# Tuning an Antibody Surface Against a Helical Chaperone

Gripping a helical protein means solving two chemical problems at once: burying greasy side chains that line the helices, and satisfying the charged groups scattered among them. The target here is the flagellar export chaperone FliS from Planctomycetota, and the binder is an antibody Fv, made of a VH and a VL domain. Structures and outcomes alike are computed, not measured: each verdict on binding reflects how a structure prediction model scored the interface.

Target sequence: MKGLETYQENTIITQSPGRIVVMLYDGAIKFLRYAITEMQAGNHEEKAKYMNKAEDIITELDTVLDMETGGEIAVNLRALYTFMIKNIHEGNIKKDPTKLEEVIKLLEELNQSWKAITN

Starting binder: VH: EVQLVESGGGLVQPGGSLRLSCATSGFTFSEYWMSWVRQAPGKGLVWIGEVDPDGSTTNYTPSLKDQFTISRDNAKNTLYLQMNSLRAEDTAVYYCTRLGSFDEGGSLFAMDYWGQGTLVTVSS VL: DIQMTQSPSSLSASVGDRVTITCRASQDVSRFLNWYQQKPGKAPKLLIYYASSLHSGVPSRFSGSGSGTDFTFTISSLQPEDIATYYCQQNWYGPYTFGQGTKLEIK

Modelled complex:
């Protein structure tokens, strides 16, 4: 994800991203994996619980974006978070775990970049 | 009712080792990040480190990372702090803390519950 | 590491007074700034998280404000049970660092 690499460079100029971001990403990935496991086991109530927890985390990631100093990268991240939420909803409606796996992959790629620059 | 109870403190000689435990109850331990904080007598609070819900990720104050190891046993609802090569400046009350959750009604990883602490004294 | 500096280090105030404590971070910590109360011989207790959000069960006379590097904690009307040492703590960057504390006493 090339956009995050540029965000890292801009963060060196203004402020490094916080450790909280990594913790939120790890949480979202974990809950989406739990949701996939429950979906495949037919446990739809537990699946919905973990999907909601992952969506809450992605919403918090959106809330902590620094739109004033993050510029174009913050806008692009917000668009990615919107895409992730839509994929989670589609995966739930269609009972399609590949939609959740797409979100996990995006989160993992972004989190690798965050971990490289987090204290 | 959330409860965190530290144990394992006591007197230890310089260079010695000690393992602290924190027994937890009243919440789903395996869903929370946990942390250790210490306070030397009459001094302020110093963050030691943290461990994620499944135990796979740990982070430490850099000057302490070679000396302390945080772990957890989710089957026993227990957090651990292994302390090695102890020195006089490690004399402190050691607190177990829970990092609050990210969702509505949480505390965005603030230390929302604390144990009462266990005293470790490093003295010859 | 982010240095957290509280002002003042100690203060005396009368019951009913408005009390203000400030906390300055050496780097921008966004709104990830928490306030804790520690009474003598007790463990710290969370009062405020995310700069201004009251933790459950905390009386409304406590408040916090600020973002970035400059933060304020306020007790609108001091009560006798508010005698304690107060700590700010940032949890944006690891290591999560505390201020040196502010000891509050009754005149």

Numbering runs sequentially along each chain shown, so it won't match standard antibody schemes.

The target's site offers a greasy stripe of I20, M23, L24, F31, I57 and V64. Around it sit the positive charges of R19 and K53, the negative charges of D56 and E60, and a loop of Q15, S16 and P17. In the starting model, VH F102 and F109 cover much of the stripe, VH E50 forms a salt bridge with the target's R19, and VL W92, Y93 and Y96 reach R19 and the loop. Each step below changes the working design, meaning the best one so far.

## VH T57S

The first step makes one mutation in CDR-H2, T57S. On the target, it is a probable impairment, so the working design stays as it is. T57 has no steady contact with the target, and the model of the variant is too uncertain to read contacts from. The swap merely trims a methyl group, and nothing at the interface explains the predicted loss.

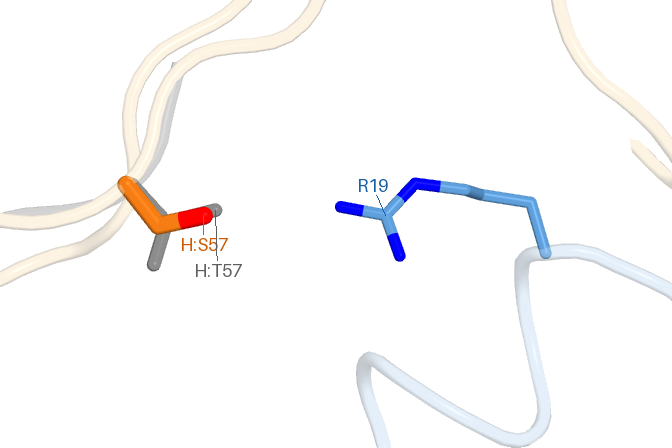
VH T57S laid onto the earlier design's pose, near target residue R19, with the old side chain gray, the new one orange and the target blue. In every panel, a dashed line is a polar contact in that particular model; the text follows the consensus of the predictions, so the two can differ.

## VL N91Y, Y93I and G94S

This step changes three CDR-L3 residues together: N91Y, Y93I and G94S. Here's the takeaway: binding is predicted to deteriorate, and the working design is kept. Before the change, the Y93 side chain hydrogen-bonds to the backbone of the target's S16 and packs against S16 and P17. N91 and G94 make only slight contacts, with I20 and with R19 and N119. The variant's pose is not modelled reliably. Isoleucine cannot form a side-chain hydrogen bond, which may contribute, but the three mutations can't be separated.

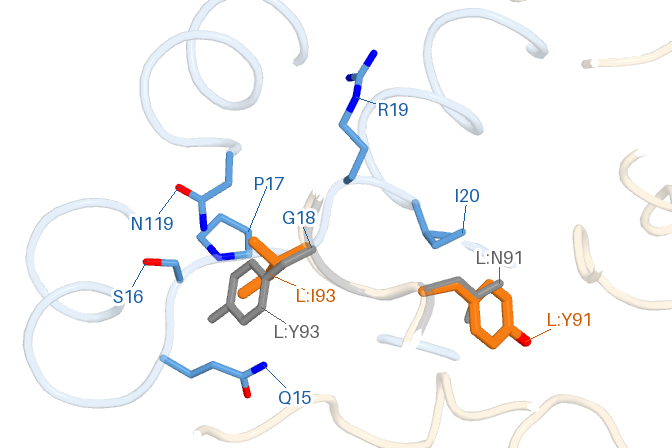
VL N91Y and Y93I laid onto the earlier design's pose, with target residues Q15, S16, P17, G18, R19, I20 and N119.

## VH E31W and D103K, with VL Y93Q

Here E31W in CDR-H1, D103K in CDR-H3 and Y93Q in CDR-L3 arrive together. Summed up in a word, the predicted effect is "worse", and none is carried forward. E31 has no steady target contact, D103 lightly meets the target's K53, and Y93 holds S16 and P17 as before. No trustworthy new contacts emerge. One plausible factor is that D103K sets a positive charge near the positive K53, though the step doesn't isolate it.

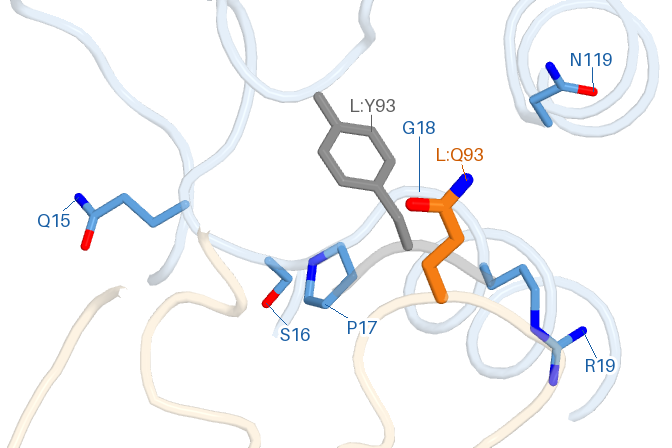
VL Y93Q beside target residues Q15, S16, P17, G18, R19 and N119.

## VL Y93S

Now position 93 is changed alone, to serine. When introduced into this binder, Y93S is predicted to impair binding, so tyrosine stays. The original side chain both packs on S16 and P17 and hydrogen-bonds to the S16 backbone. The model gives no dependable picture of what replaces this. Serine keeps a hydroxyl but loses the aromatic ring, so the lost bulk is a likely reason.

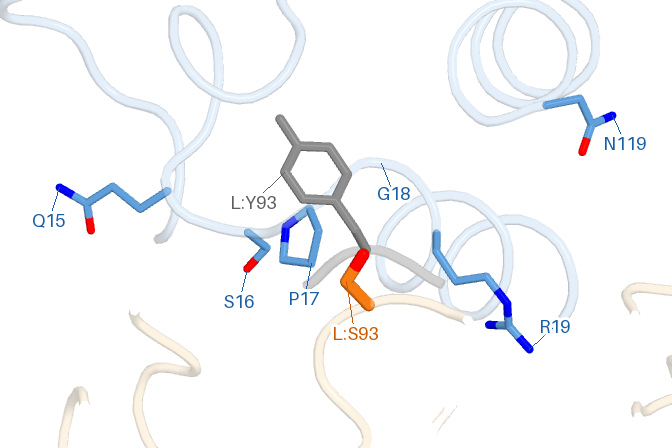
VL Y93S beside target residues Q15, S16, P17, G18, R19 and N119.

## VH E31I and E50I, with VL W92Y

This step combines E31I in CDR-H1, E50I in CDR-H2 and W92Y in CDR-L3. For this binder, the set is predicted to hinder binding, and the working design doesn't change. E31 touches nothing steadily, but E50 forms the salt bridge with the target's R19. W92 packs on G18, I20 and V21, and its backbone pairs with that of R19. The variant's interface can't be read with confidence. Isoleucine has no charge to offer R19, which probably matters, but the shares of blame remain unknown.

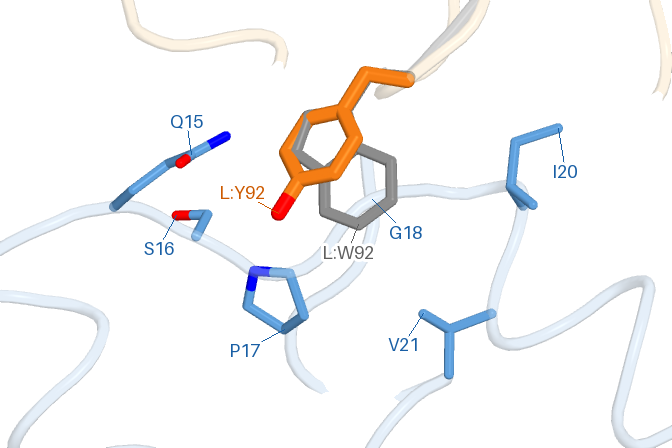
VL W92Y laid onto the earlier design's pose, with target residues Q15, S16, P17, G18, I20 and V21.

## VL Y96V

A single CDR-L3 mutation, Y96V, comes next. What happens to predicted binding is that it goes up, by a large margin, and V96 joins the working design. Y96 packs on the target's R19, while V96 only grazes it. The modelled pose shifts: the VL N91 backbone gains a hydrogen bond to R19, W92 gains S16, and VH W33 gains V22. In exchange, VH F102 loses F31, VH F109 loses I20, and W92 loses G18. The smaller side chain may let the domains settle differently, but this mixed tally doesn't fully account for so large a gain.

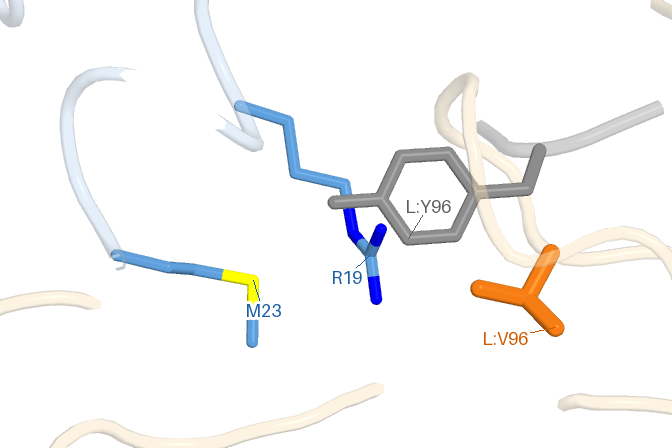
VL Y96V near target residues R19 and M23.

## VH G106F, with VL F32Y and G94L

Three mutations come together: G106F in CDR-H3, F32Y in CDR-L1 and G94L in CDR-L3. On the target, they are a probable improvement, and all three are carried forward. G106 touches nothing steadily, whereas F106 packs on I57 and E60. F32 packs on I20; Y32 keeps that contact and adds packing and a hydrogen bond to E60. G94 only brushes R19, but L94 packs on it.

The pose also moves, and VH F102 gains M23, G27 and F31 while VH W33 loses V22. Larger side chains covering more of the target is a reasonable explanation, but credit belongs to the set, not to any one member.

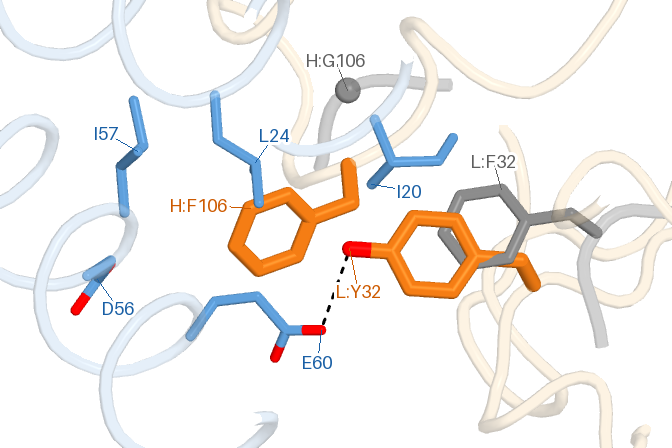
VH G106F and VL F32Y with target residues I20, L24, D56, I57 and E60.

## VL L94M

The new leucine is now changed alone, to methionine. Here's the takeaway for L94M: predicted binding deteriorates, and L94 stays. Both side chains pack on the target's R19, and both are greasy and similar in size, so the contacts don't explain the difference.

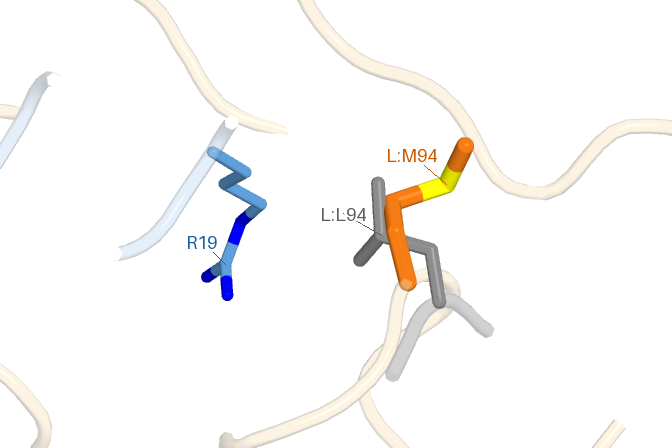
VL L94M beside target residue R19.

## VH F102V, D103H and L108T

This step alters three CDR-H3 residues: F102V, D103H and L108T. In a word, the predicted result is "worse", and by a lot, so all three are dropped. F102 packs on M23, L24, G27, F31 and I57; V102 keeps only G27 and F31. D103's slight contacts with F31 and K53 vanish, as does L108's packing on M23. Losing greasy surface over the stripe probably hurts, although the step can't rank the three losses.

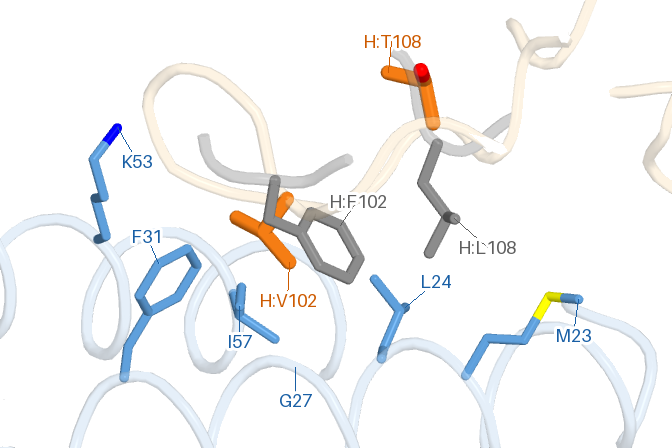
VH F102V and L108T among target residues M23, L24, G27, F31, K53 and I57.

## VH F102P and F109M, with VL Y50D

Here F102P and F109M change CDR-H3, while Y50D changes CDR-L2. When introduced into this binder, the trio is predicted to impair binding severely, and the working design stands. P102 abandons the whole greasy patch for a faint touch on K53. M109 keeps I20 and M23 but loses L24. VL Y50 packs on and hydrogen-bonds to the target's E60, while D50 makes no steady contact.

The pose shifts, and new VH contacts with K30 and Y34 don't rescue the prediction. Lost aromatic packing is a likely cause, with no single mutation isolated.

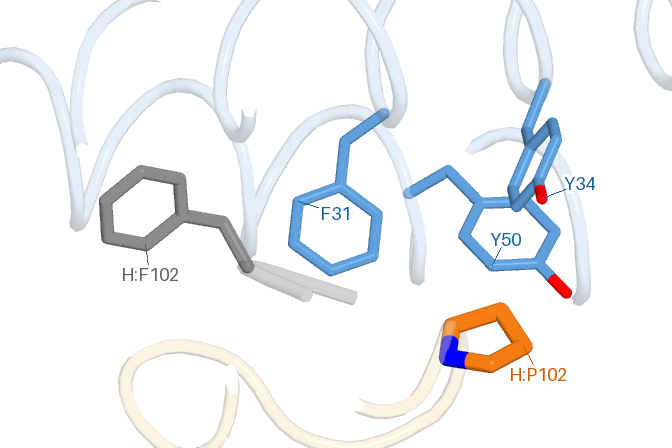
VH F102P, with the old binder laid onto the new pose, near target residues F31, Y34 and Y50.

## VH E50M, with VL Y93F and L94I

E50M in CDR-H2 is joined by Y93F and L94I in CDR-L3. For this binder, the combination is predicted to hinder binding strongly, and it is set aside. M50 still packs on the target's R19 but cannot form the salt bridge. F93 packs on S16 where Y93 packs on P17, and I94 stays on R19 just as L94 does. VH F102 also loses M23. The missing charge pair is a plausible contributor, not a proven one.

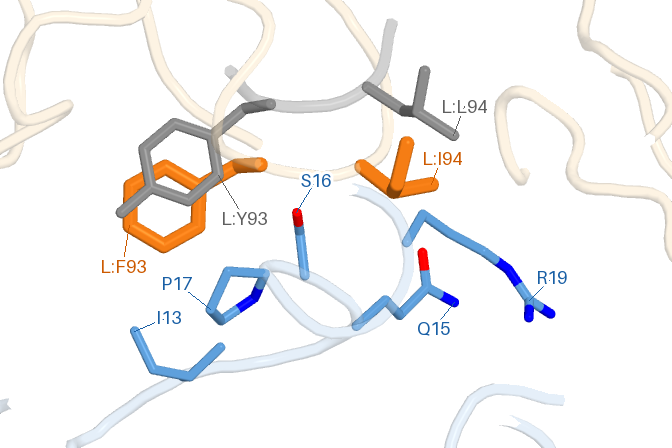
VL Y93F and L94I near target residues I13, Q15, S16, P17 and R19.

## VH L108I

One CDR-H3 mutation follows, L108I. What happens to predicted binding is that it goes up, and I108 enters the working design. Leucine and isoleucine have the same size and greasiness, and both pack on the target's M23. The only other listed change is that VL W92 loses Q15, so the contacts leave this gain unexplained.

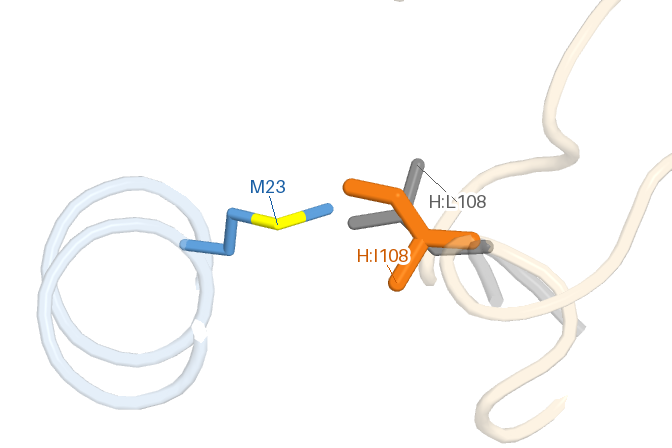
VH L108I against target residue M23.

## VH L99T

Another CDR-H3 leucine is tested alone, as L99T. On the target, this is a probable impairment, and L99 remains. L99 lightly touches M23, while T99 has no steady contact. VL W92 regains Q15, evidently without compensating. Threonine is smaller and more polar, which may suit a spot near greasy M23 less well.

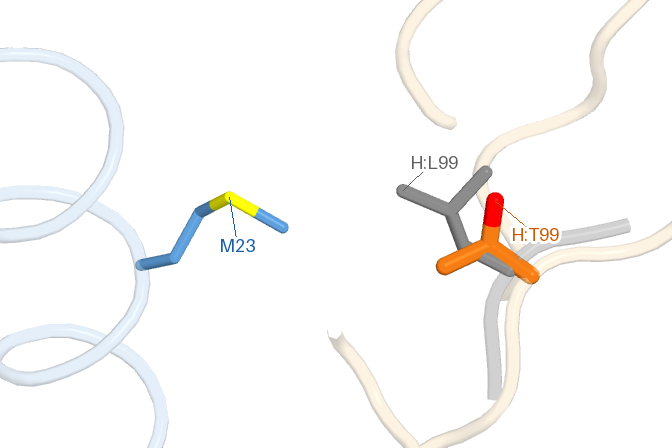
VH L99T near target residue M23.

## VH A110S

A110S adds a hydroxyl in CDR-H3. Here's the takeaway: predicted binding holds steady, and the working design keeps its alanine. Neither residue has steady contact with the target, which fits the flat result.

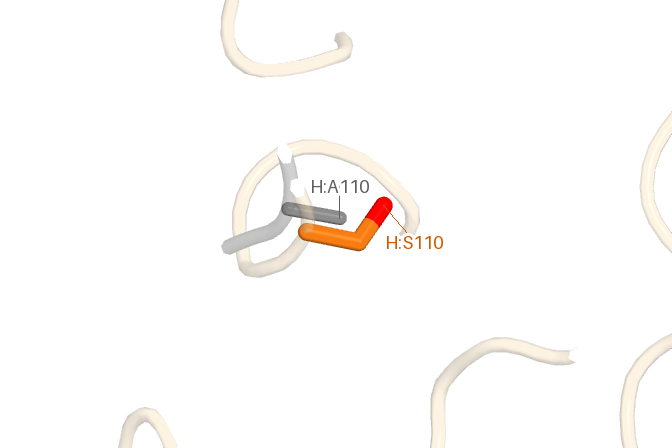
VH A110S, with no target residue close enough to be drawn.

## VH F109Y, with VL Y93W and L94R

This step joins F109Y in CDR-H3 to Y93W and L94R in CDR-L3. Its predicted effect, in a word, is "worse", again by a large margin, and the working design is unchanged. Y109 keeps I20, M23 and L24 and adds a hydrogen bond to the M23 backbone. W93 trades Q15 for P17. R94 packs on R19 and T118 and hydrogen-bonds to the T118 backbone.

The pose shifts, however, and VH F102 loses M23 and G27. Setting arginine against the target's R19 brings like charges together, a possible cause within an unseparated set.

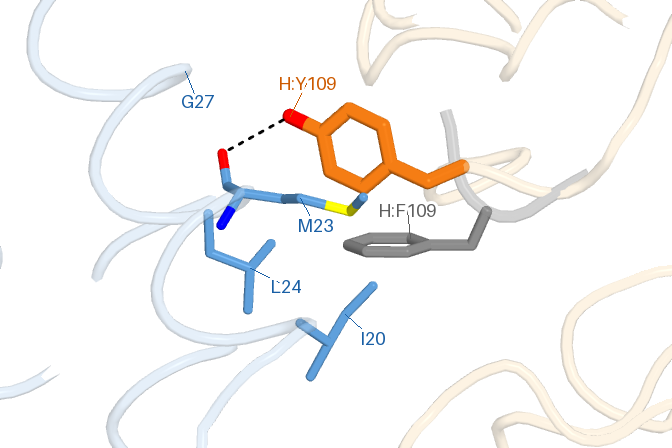
VH F109Y with target residues I20, M23, L24 and G27.

## The design that emerges

The best design carries VH G106F and L108I with VL F32Y, G94L and Y96V. It is predicted to bind far better than the starting design, though real binding is untested.

Final binder: VH: EVQLVESGGGLVQPGGSLRLSCATSGFTFSEYWMSWVRQAPGKGLVWIGEVDPDGSTTNYTPSLKDQFTISRDNAKNTLYLQMNSLRAEDTAVYYCTRLGSFDEGFSIFAMDYWGQGTLVTVSS VL: DIQMTQSPSSLSASVGDRVTITCRASQDVSRYLNWYQQKPGKAPKLLIYYASSLHSGVPSRFSGSGSGTDFTFTISSLQPEDIATYYCQQNWYLPVTFGQGTKLEIK

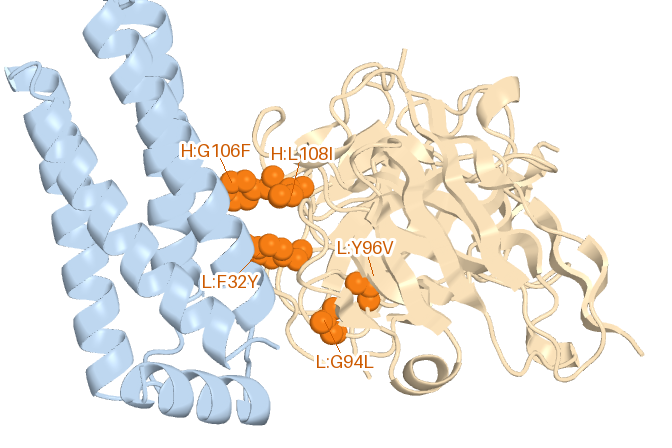
The whole final complex, with the target pale blue, the binder pale orange and the side chains that differ from the start as orange spheres.

## What this target wants from a binder

The predictions favor a greasy, largely aromatic VH core. F102 and F109 cover the stripe from I20 to I57, and every step that replaces either one fares far worse, though always alongside other mutations. Beside them, position 108 favors isoleucine over leucine, and L99 is better left greasy.

Charge needs matching. VH E50 pairs with the target's R19, and both steps that remove its charge lose ground, again in company. Near E60, VL Y32 and Y50 supply hydrogen bonds along with packing; an acid at position 50 appears only in a failing set.

In CDR-L3, tyrosine is the safest choice at 93: serine alone is predicted to be worse, and the other replacements appear only in losing combinations. Position 94 favors leucine, even over the similar methionine, and position 96 clearly favors valine over tyrosine. The broad advice is to keep the aromatic core, respect R19 and E60, avoid adding positive charge near R19 or K53, and test mutations singly when the reason matters.